Engineer: The target is 2,4-dihydroxyhept-2-ene-1,7-dioic acid aldolase from Halotalea alkalilenta, possibly just one domain: MPVSHALTSTTNPELVINKLKRHWAHKENLTLSEHTDGLLIQFSRGRCLLTTQGNTLVAQLDSDDEAAHGHLETVMKEHLERFSPRDETLVLEWRRG

The starting antibody Fv is: VH: EVQLVESGGGLVQPGGSLRLSCAASGFTVDIYEIHWVRQAPGKGLEWVAYIYANVDSWYYADSVKGRFTISADTSKNTAYLQMNSLRAEDTAVYYCARSPSPLDGEDLSSLYISYWGQGTLVTVSS VL: DIQMTQSPSSLSASVGDRVTITCRASQSIYSRLAWYQQKPGKAPKLLIYSASSLASGVPSRFSGSRSGTDFTLTISSLQPEDFATYYCQQYKYNPFTFGQGTKVEIK

This is the structural model for those sequences.
Amino acid sequence: MPVSHALTSTTNPELVINKLKRHWAHKENLTLSEHTDGLLIQFSRGRCLLTTQGNTLVAQLDSDDEAAHGHLETVMKEHLERFSPRDETLVLEWRRG
Amino acid sequence: EVQLVESGGGLVQPGGSLRLSCAASGFTVDIYEIHWVRQAPGKGLEWVAYIYANVDSWYYADSVKGRFTISADTSKNTAYLQMNSLRAEDTAVYYCARSPSPLDGEDLSSLYISYWGQGTLVTVSS
Amino acid sequence: DIQMTQSPSSLSASVGDRVTITCRASQSIYSRLAWYQQKPGKAPKLLIYSASSLASGVPSRFSGSRSGTDFTLTISSLQPEDFATYYCQQYKYNPFTFGQGTKVEIK
């Protein structure tokens, strides 16, 4: 099962997670649940855990297969970057393992 | 059925103010990105602003920052563009527009415009 | 701001011709590019999103492609109803800039 992580600097990682939580709050094909200091997102073919460590947004993604993983890496990168705090450009880079 | 109906355009003097309305039907305005795009007579399209009220996000083109304010009123299912300190170069047809559903978590292309209103003409002239 | 350079600014073609319009981004926008068609006096209409995905109800003679920062709209066999102005728009980075447009005239 493929796994990736990303450590992304931002002045307000909680804001980014909160915007994503509100964005997906009513989406029927995924599930959001509280996790220790973060958000667990359950997709149909993978899951992503978002947590904060100071000014660091910590993302961990694991998926059912390589095709799902590539897709979900792109989904998460685009959404998290999109919800950057104002006047910031958040850049998320996935690393395997 | 998705519909967007703009209103509030008209003739206004330089330095004046005008408020445009975008009445939405067939969807709830606060859970979609609502855009304003303008087109000066004989010219191309210029993106002006968008609001995504559900996540408290809004952005403006540099040409209108500080003069225009985009807002949404969920109780009236309507978005607004308040235009202050109007200039001759603000003369345009103003389109209200909506993105596709931002509720599809696997759709990476949610900020393009899939629905357009008919437009309302704003003329800034002495 | 990302500059979108669209070419040509205008073209004339006959019914049945293959028409190609290009749009170049000043930096990478990945596949976050849309194409719109606008007829005189009307609001624009979405043709293509995500560089190559055909919008619902758009005839299959329209197609889009990407090579790096270069994007292409192709009309495989021009029809009389395709007389219009075509715009690209990037939607990766605010502000979501448009190309200046390409007017397609039918001979």

How does it sit?

Analyst: Mostly against the target's helices. CDR-H2 covers Lys19, Arg22, His23 and Phe83 and reaches Arg86, while CDR-H3 meets His71, Thr74, Val75 and Arg82. VH Glu33 forms a salt bridge with Arg82, as VL Arg32 and VL Lys92 do with Glu78. Numbering is sequential along each chain, and residues without VH or VL are the target's. All structures and binding effects here, however plausible, are predictions rather than measurements.

Engineer: What does VH Glu33 to Val do?

Analyst: It is computed to be unfavorable. Valine cannot replace the salt bridge to Arg82, and the model no longer places the antibody with confidence. That charge pair probably helps anchor it.

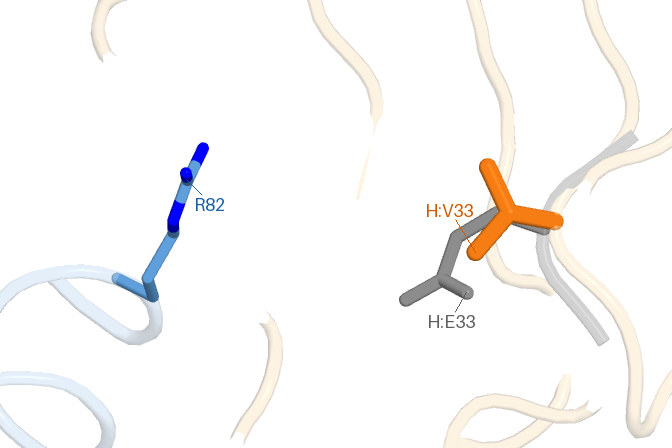
VH Glu33 to Val near Arg82, with the old side chain gray, the new one orange and target residues blue. These views use one predicted model apiece and draw its polar contacts as dashes; only those that persist from model to model count as bonds in the text.

Engineer: And VH Val55 to Thr?

Analyst: That is predicted to be harmless, with no gain. Threonine has nearly valine's shape and still rests against Lys19, His23 and Phe83, though contact with Arg22 goes.

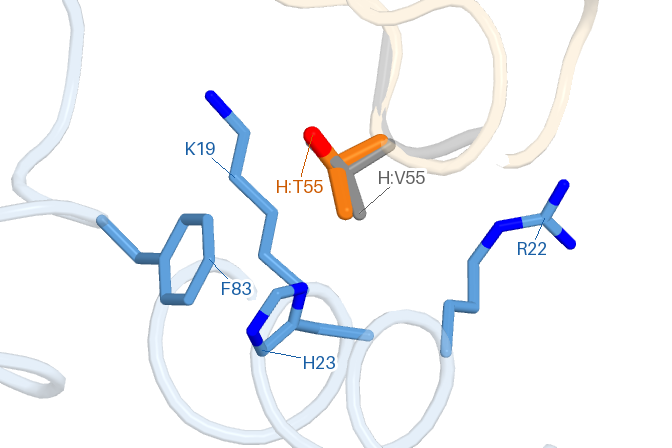
VH Val55 to Thr, with Lys19, Arg22, His23 and Phe83.

Engineer: What about VH Tyr52 to Phe?

Analyst: It is predicted to destabilize the complex greatly. The tyrosine lies against His23 and Phe83 and hydrogen-bonds to His23. Phenylalanine lacks only the hydroxyl, yet yields no reliable placement, suggesting that this bond matters.

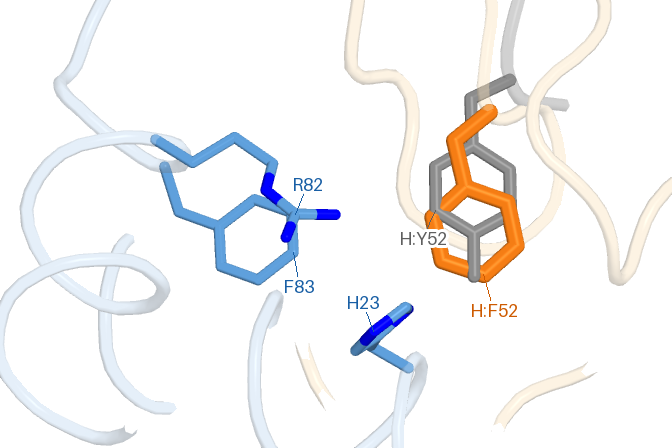
VH Tyr52 to Phe, with His23, Arg82 and Phe83.

Engineer: VH Ser110 to Gly?

Analyst: The computed effect is neutral. Either residue only grazes Arg82, so the side chain seems to contribute little.

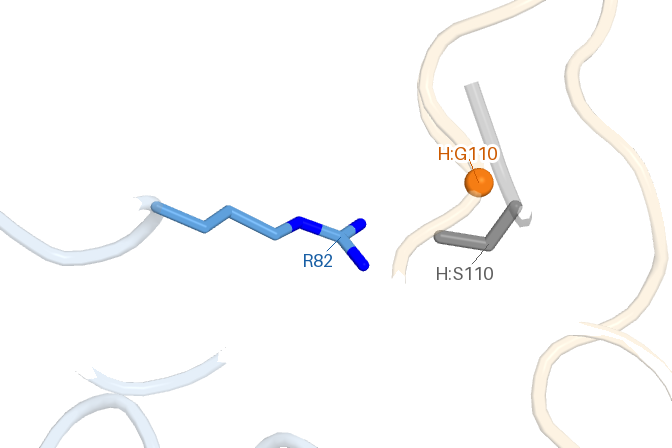
VH Ser110 to Gly beside Arg82.

Engineer: How does VH Tyr52 to Trp fare?

Analyst: That variant is far less likely to bind, by the model, and its position is uncertain. The larger ring presumably cannot reproduce tyrosine's fit and hydrogen bond at His23.

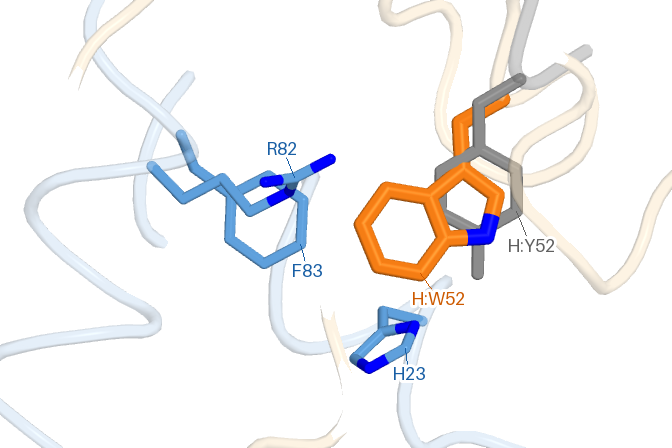
VH Tyr52 to Trp, with His23, Arg82 and Phe83.

Engineer: What happens with VH Glu106 to Leu?

Analyst: Predicted stability hardly moves. Glutamate leans on His71 without a salt bridge, and leucine trades that for hydrophobic contact with Phe43 and Val75, apparently an even exchange.

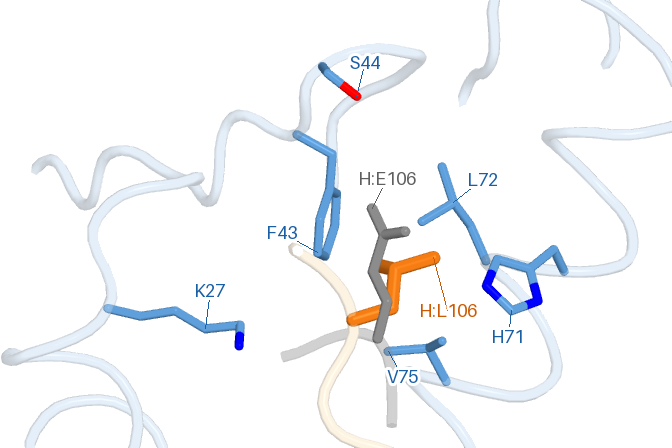
VH Glu106 to Leu, with neighbors including Phe43, His71 and Val75.

Engineer: And VH Glu106 to Gln?

Analyst: It too is predicted to be harmless. Glutamine merely brushes His71 and its surroundings, and VH Tyr52 loses contact with Phe83. Charge seems dispensable here. The starting design remains the parent.

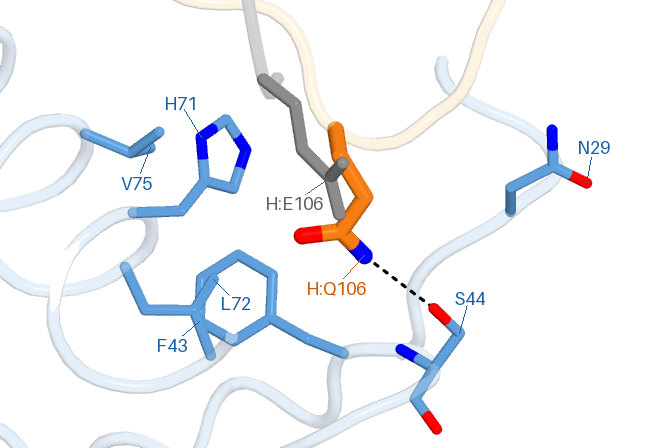
VH Glu106 to Gln, with neighbors including Asn29, His71 and Val75.

Engineer: What does VH Leu108 to Tyr give?

Analyst: It is computed to be favorable and becomes the parent. Leucine touches Thr74 and Val75. In the new pose, tyrosine nestles among Trp24, Lys27, Leu30, Phe43 and Val75, with backbone-mediated hydrogen bonds involving His23, Trp24 and His79. A large ring plausibly fills this mostly hydrophobic patch better.

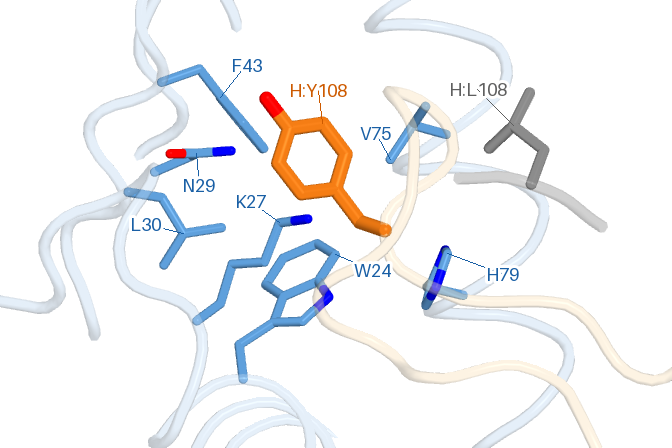
VH Leu108 to Tyr near Trp24, Leu30, Phe43 and Val75, with the old binder laid onto the new pose.

Engineer: From there, VH Tyr108 to Arg?

Analyst: The mutation is predicted to be harmful. Arginine abandons that patch and those hydrogen bonds for a salt bridge with Glu78. VH Ser109 also meets Glu78, and VL Lys92 pairs with Glu81, but these gains apparently cannot replace the ring's contacts.

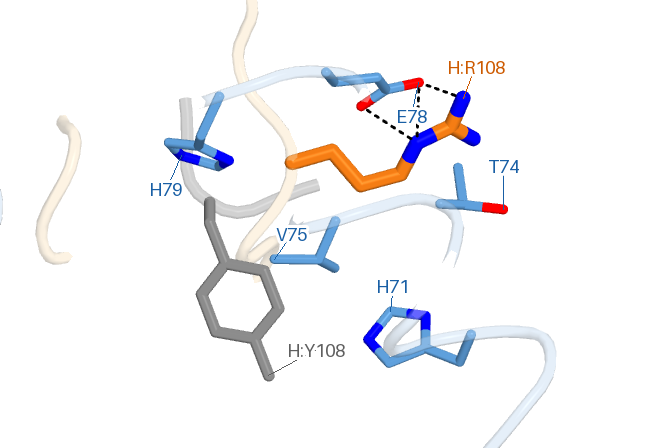
VH Tyr108 to Arg near Val75, Glu78 and His79, with the old binder laid onto the new pose.

Engineer: VH Asp104 to Thr?

Analyst: The model finds little difference. Aspartate has no lasting contact, while threonine gains a backbone hydrogen bond with Lys27. VH Leu103 and VH Gly105 add backbone bonds to Glu28 and Asn29, though VH Leu103 stops resting against Lys27. The extra bonds bring no net predicted benefit, so the parent stays.

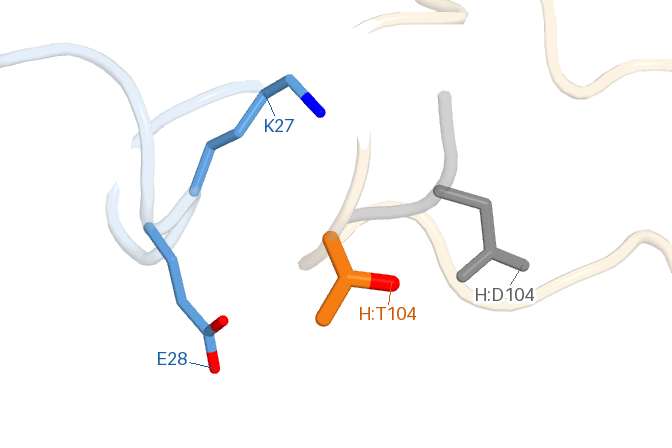
VH Asp104 to Thr, with Lys27 and Glu28.

Engineer: What about VH Ser57 to Asn?

Analyst: It is predicted to stabilize the complex and is carried forward. Serine hydrogen-bonds to Lys19 in the starting design, but in the parent it only skims Lys19 and Arg86. Asparagine makes that bond, probably because its amide reaches farther.

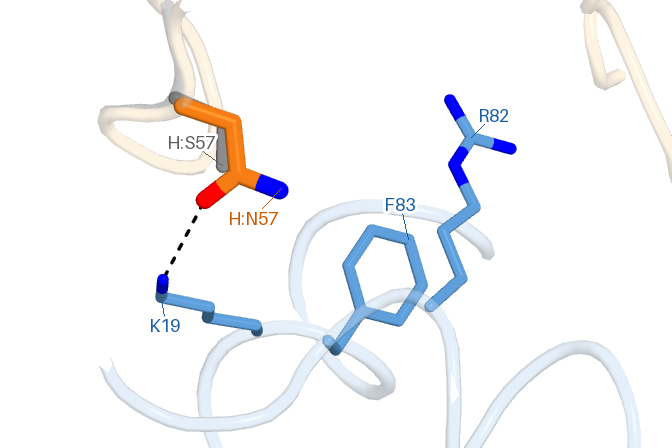
VH Ser57 to Asn, with Lys19, Arg82 and Phe83.

Engineer: On that parent, VH Tyr52 to Thr?

Analyst: That is computed to be strongly unfavorable. Threonine scarcely reaches His23, losing both the hydrogen bond and the ring contacts. Nearby contacts reshuffle, with VH Asn57 replacing VH Val55 against Phe83, but a hydroxyl on a short side chain seems insufficient.

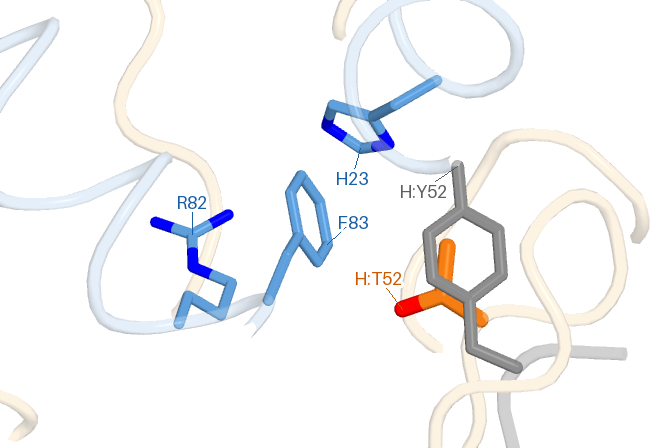
VH Tyr52 to Thr, with His23, Arg82 and Phe83.

Engineer: And VH Tyr52 to Ser?

Analyst: By the model, it is less likely to bind. Serine keeps no consistent hold on the target, and backbone bonds from VH Leu103 to Lys27 and VH Tyr108 to His23 disappear. The contacts do not explain why the penalty is milder than threonine's.

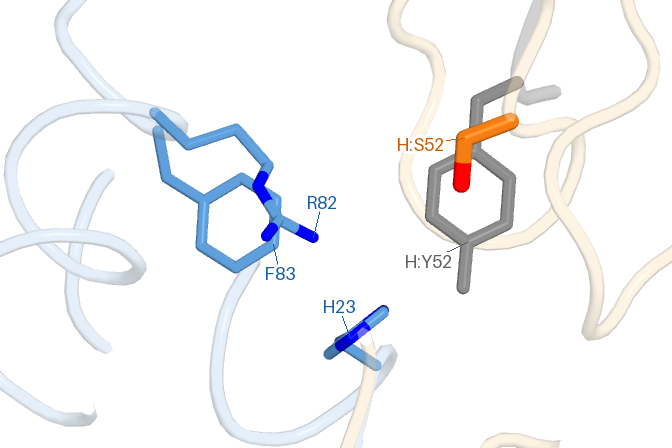
VH Tyr52 to Ser, with His23, Arg82 and Phe83.

Engineer: What about VH Tyr108 to Lys, VH Leu111 to Asp and VL Arg32 to Ser together?

Analyst: The combination is predicted to be very harmful. Lysine leaves the hydrophobic patch for Thr74 and Glu78, and serine gives up the salt bridge to Glu78. Aspartate gains one with Arg82, which also hydrogen-bonds to VH Tyr50. The losses probably outweigh the gains, but no single mutation can be blamed.

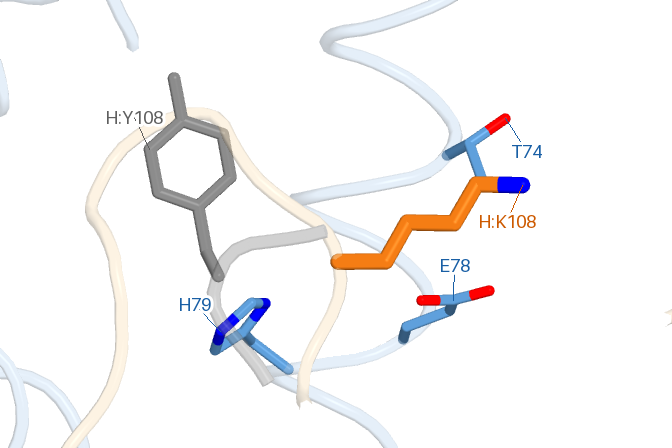
VH Tyr108 to Lys near Thr74, Glu78 and His79, with the old binder laid onto the new pose.

Engineer: VH Val55 to Trp?

Analyst: A large destabilization is predicted. Valine fits against Lys19, His23 and Phe83, whereas tryptophan leaves the complex without a dependable arrangement. Since threonine is tolerated, bulk is the likely problem.

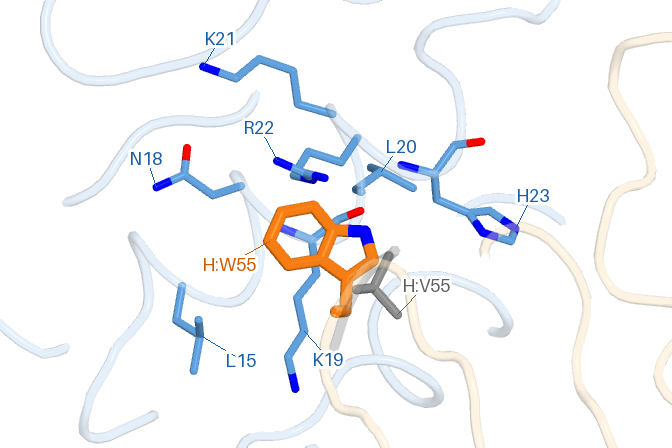
VH Val55 to Trp, with neighbors including Lys19, Arg22 and His23.

Engineer: And VH Leu103 to Phe, VH Ser109 to Glu and VH Leu111 to His together?

Analyst: They are computed to be favorable and give a new parent. Phenylalanine trades leucine's Lys27 contacts for His26 and a main-chain bond with Glu28. Where serine only grazes His79, glutamate lies against Glu78 and Arg82, with a backbone hydrogen bond to Glu78. Histidine keeps leucine's contact with Arg82. VH Asp107 gains a salt bridge with Lys27 and a hydrogen bond to Asn29.

There are apparent costs: VH Glu109 and VH Asp104 sit near the like charges of Glu78 and Glu28, and some contacts with His71, Phe83 and Arg86 go. Credit belongs only to the set.

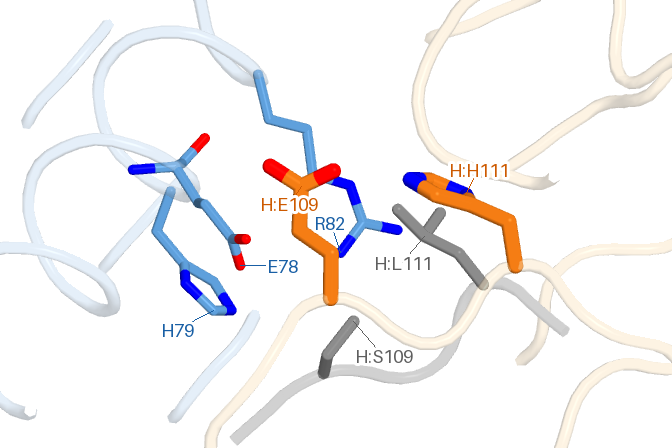
VH Ser109 to Glu and VH Leu111 to His, with Glu78, His79 and Arg82.

Engineer: Which design comes out best overall?

Analyst: That last one, which the model finds far more likely to bind than the start, with a confidently placed interface. It carries VH Asn57, VH Phe103, VH Tyr108, VH Glu109 and VH His111: VH: EVQLVESGGGLVQPGGSLRLSCAASGFTVDIYEIHWVRQAPGKGLEWVAYIYANVDNWYYADSVKGRFTISADTSKNTAYLQMNSLRAEDTAVYYCARSPSPFDGEDYESHYISYWGQGTLVTVSS VL: DIQMTQSPSSLSASVGDRVTITCRASQSIYSRLAWYQQKPGKAPKLLIYSASSLASGVPSRFSGSRSGTDFTLTISSLQPEDFATYYCQQYKYNPFTFGQGTKVEIK

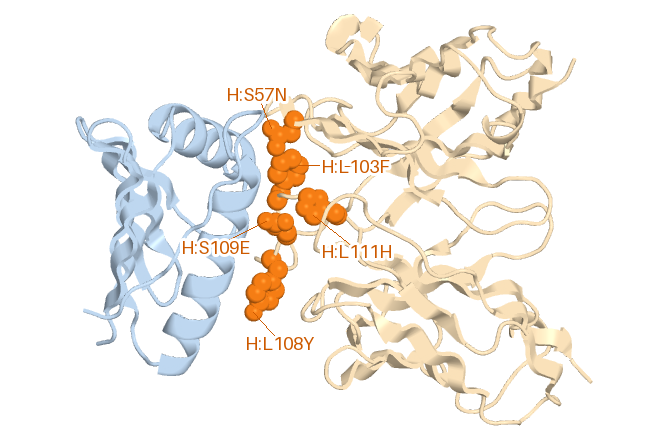
The final complex, with the target pale blue, the binder pale orange and side chains differing from the start as orange spheres.

Engineer: So what does this target want from a binder?

Analyst: The predictions favor tyrosine at VH 52, offering His23 both ring and hydroxyl, a compact residue at VH 55, and asparagine at VH 57 to reach Lys19. They favor an acid at VH 33 facing Arg82. VL Arg32 and VL Lys92 still pair with Glu78, though neither is tested alone.

Tyrosine is preferred at VH 108, but its exact seat is uncertain: in the final design it hydrogen-bonds to His71 and lies against Thr74 and Val75. VH 103, 109 and 111 are supported only as a group, while VH 104, 106 and 110 tolerate the changes tried.

The predictions argue against replacing VH Tyr52, removing the acid at VH 33, crowding VH 55, or trading the ring at VH 108 for a long, positively charged side chain.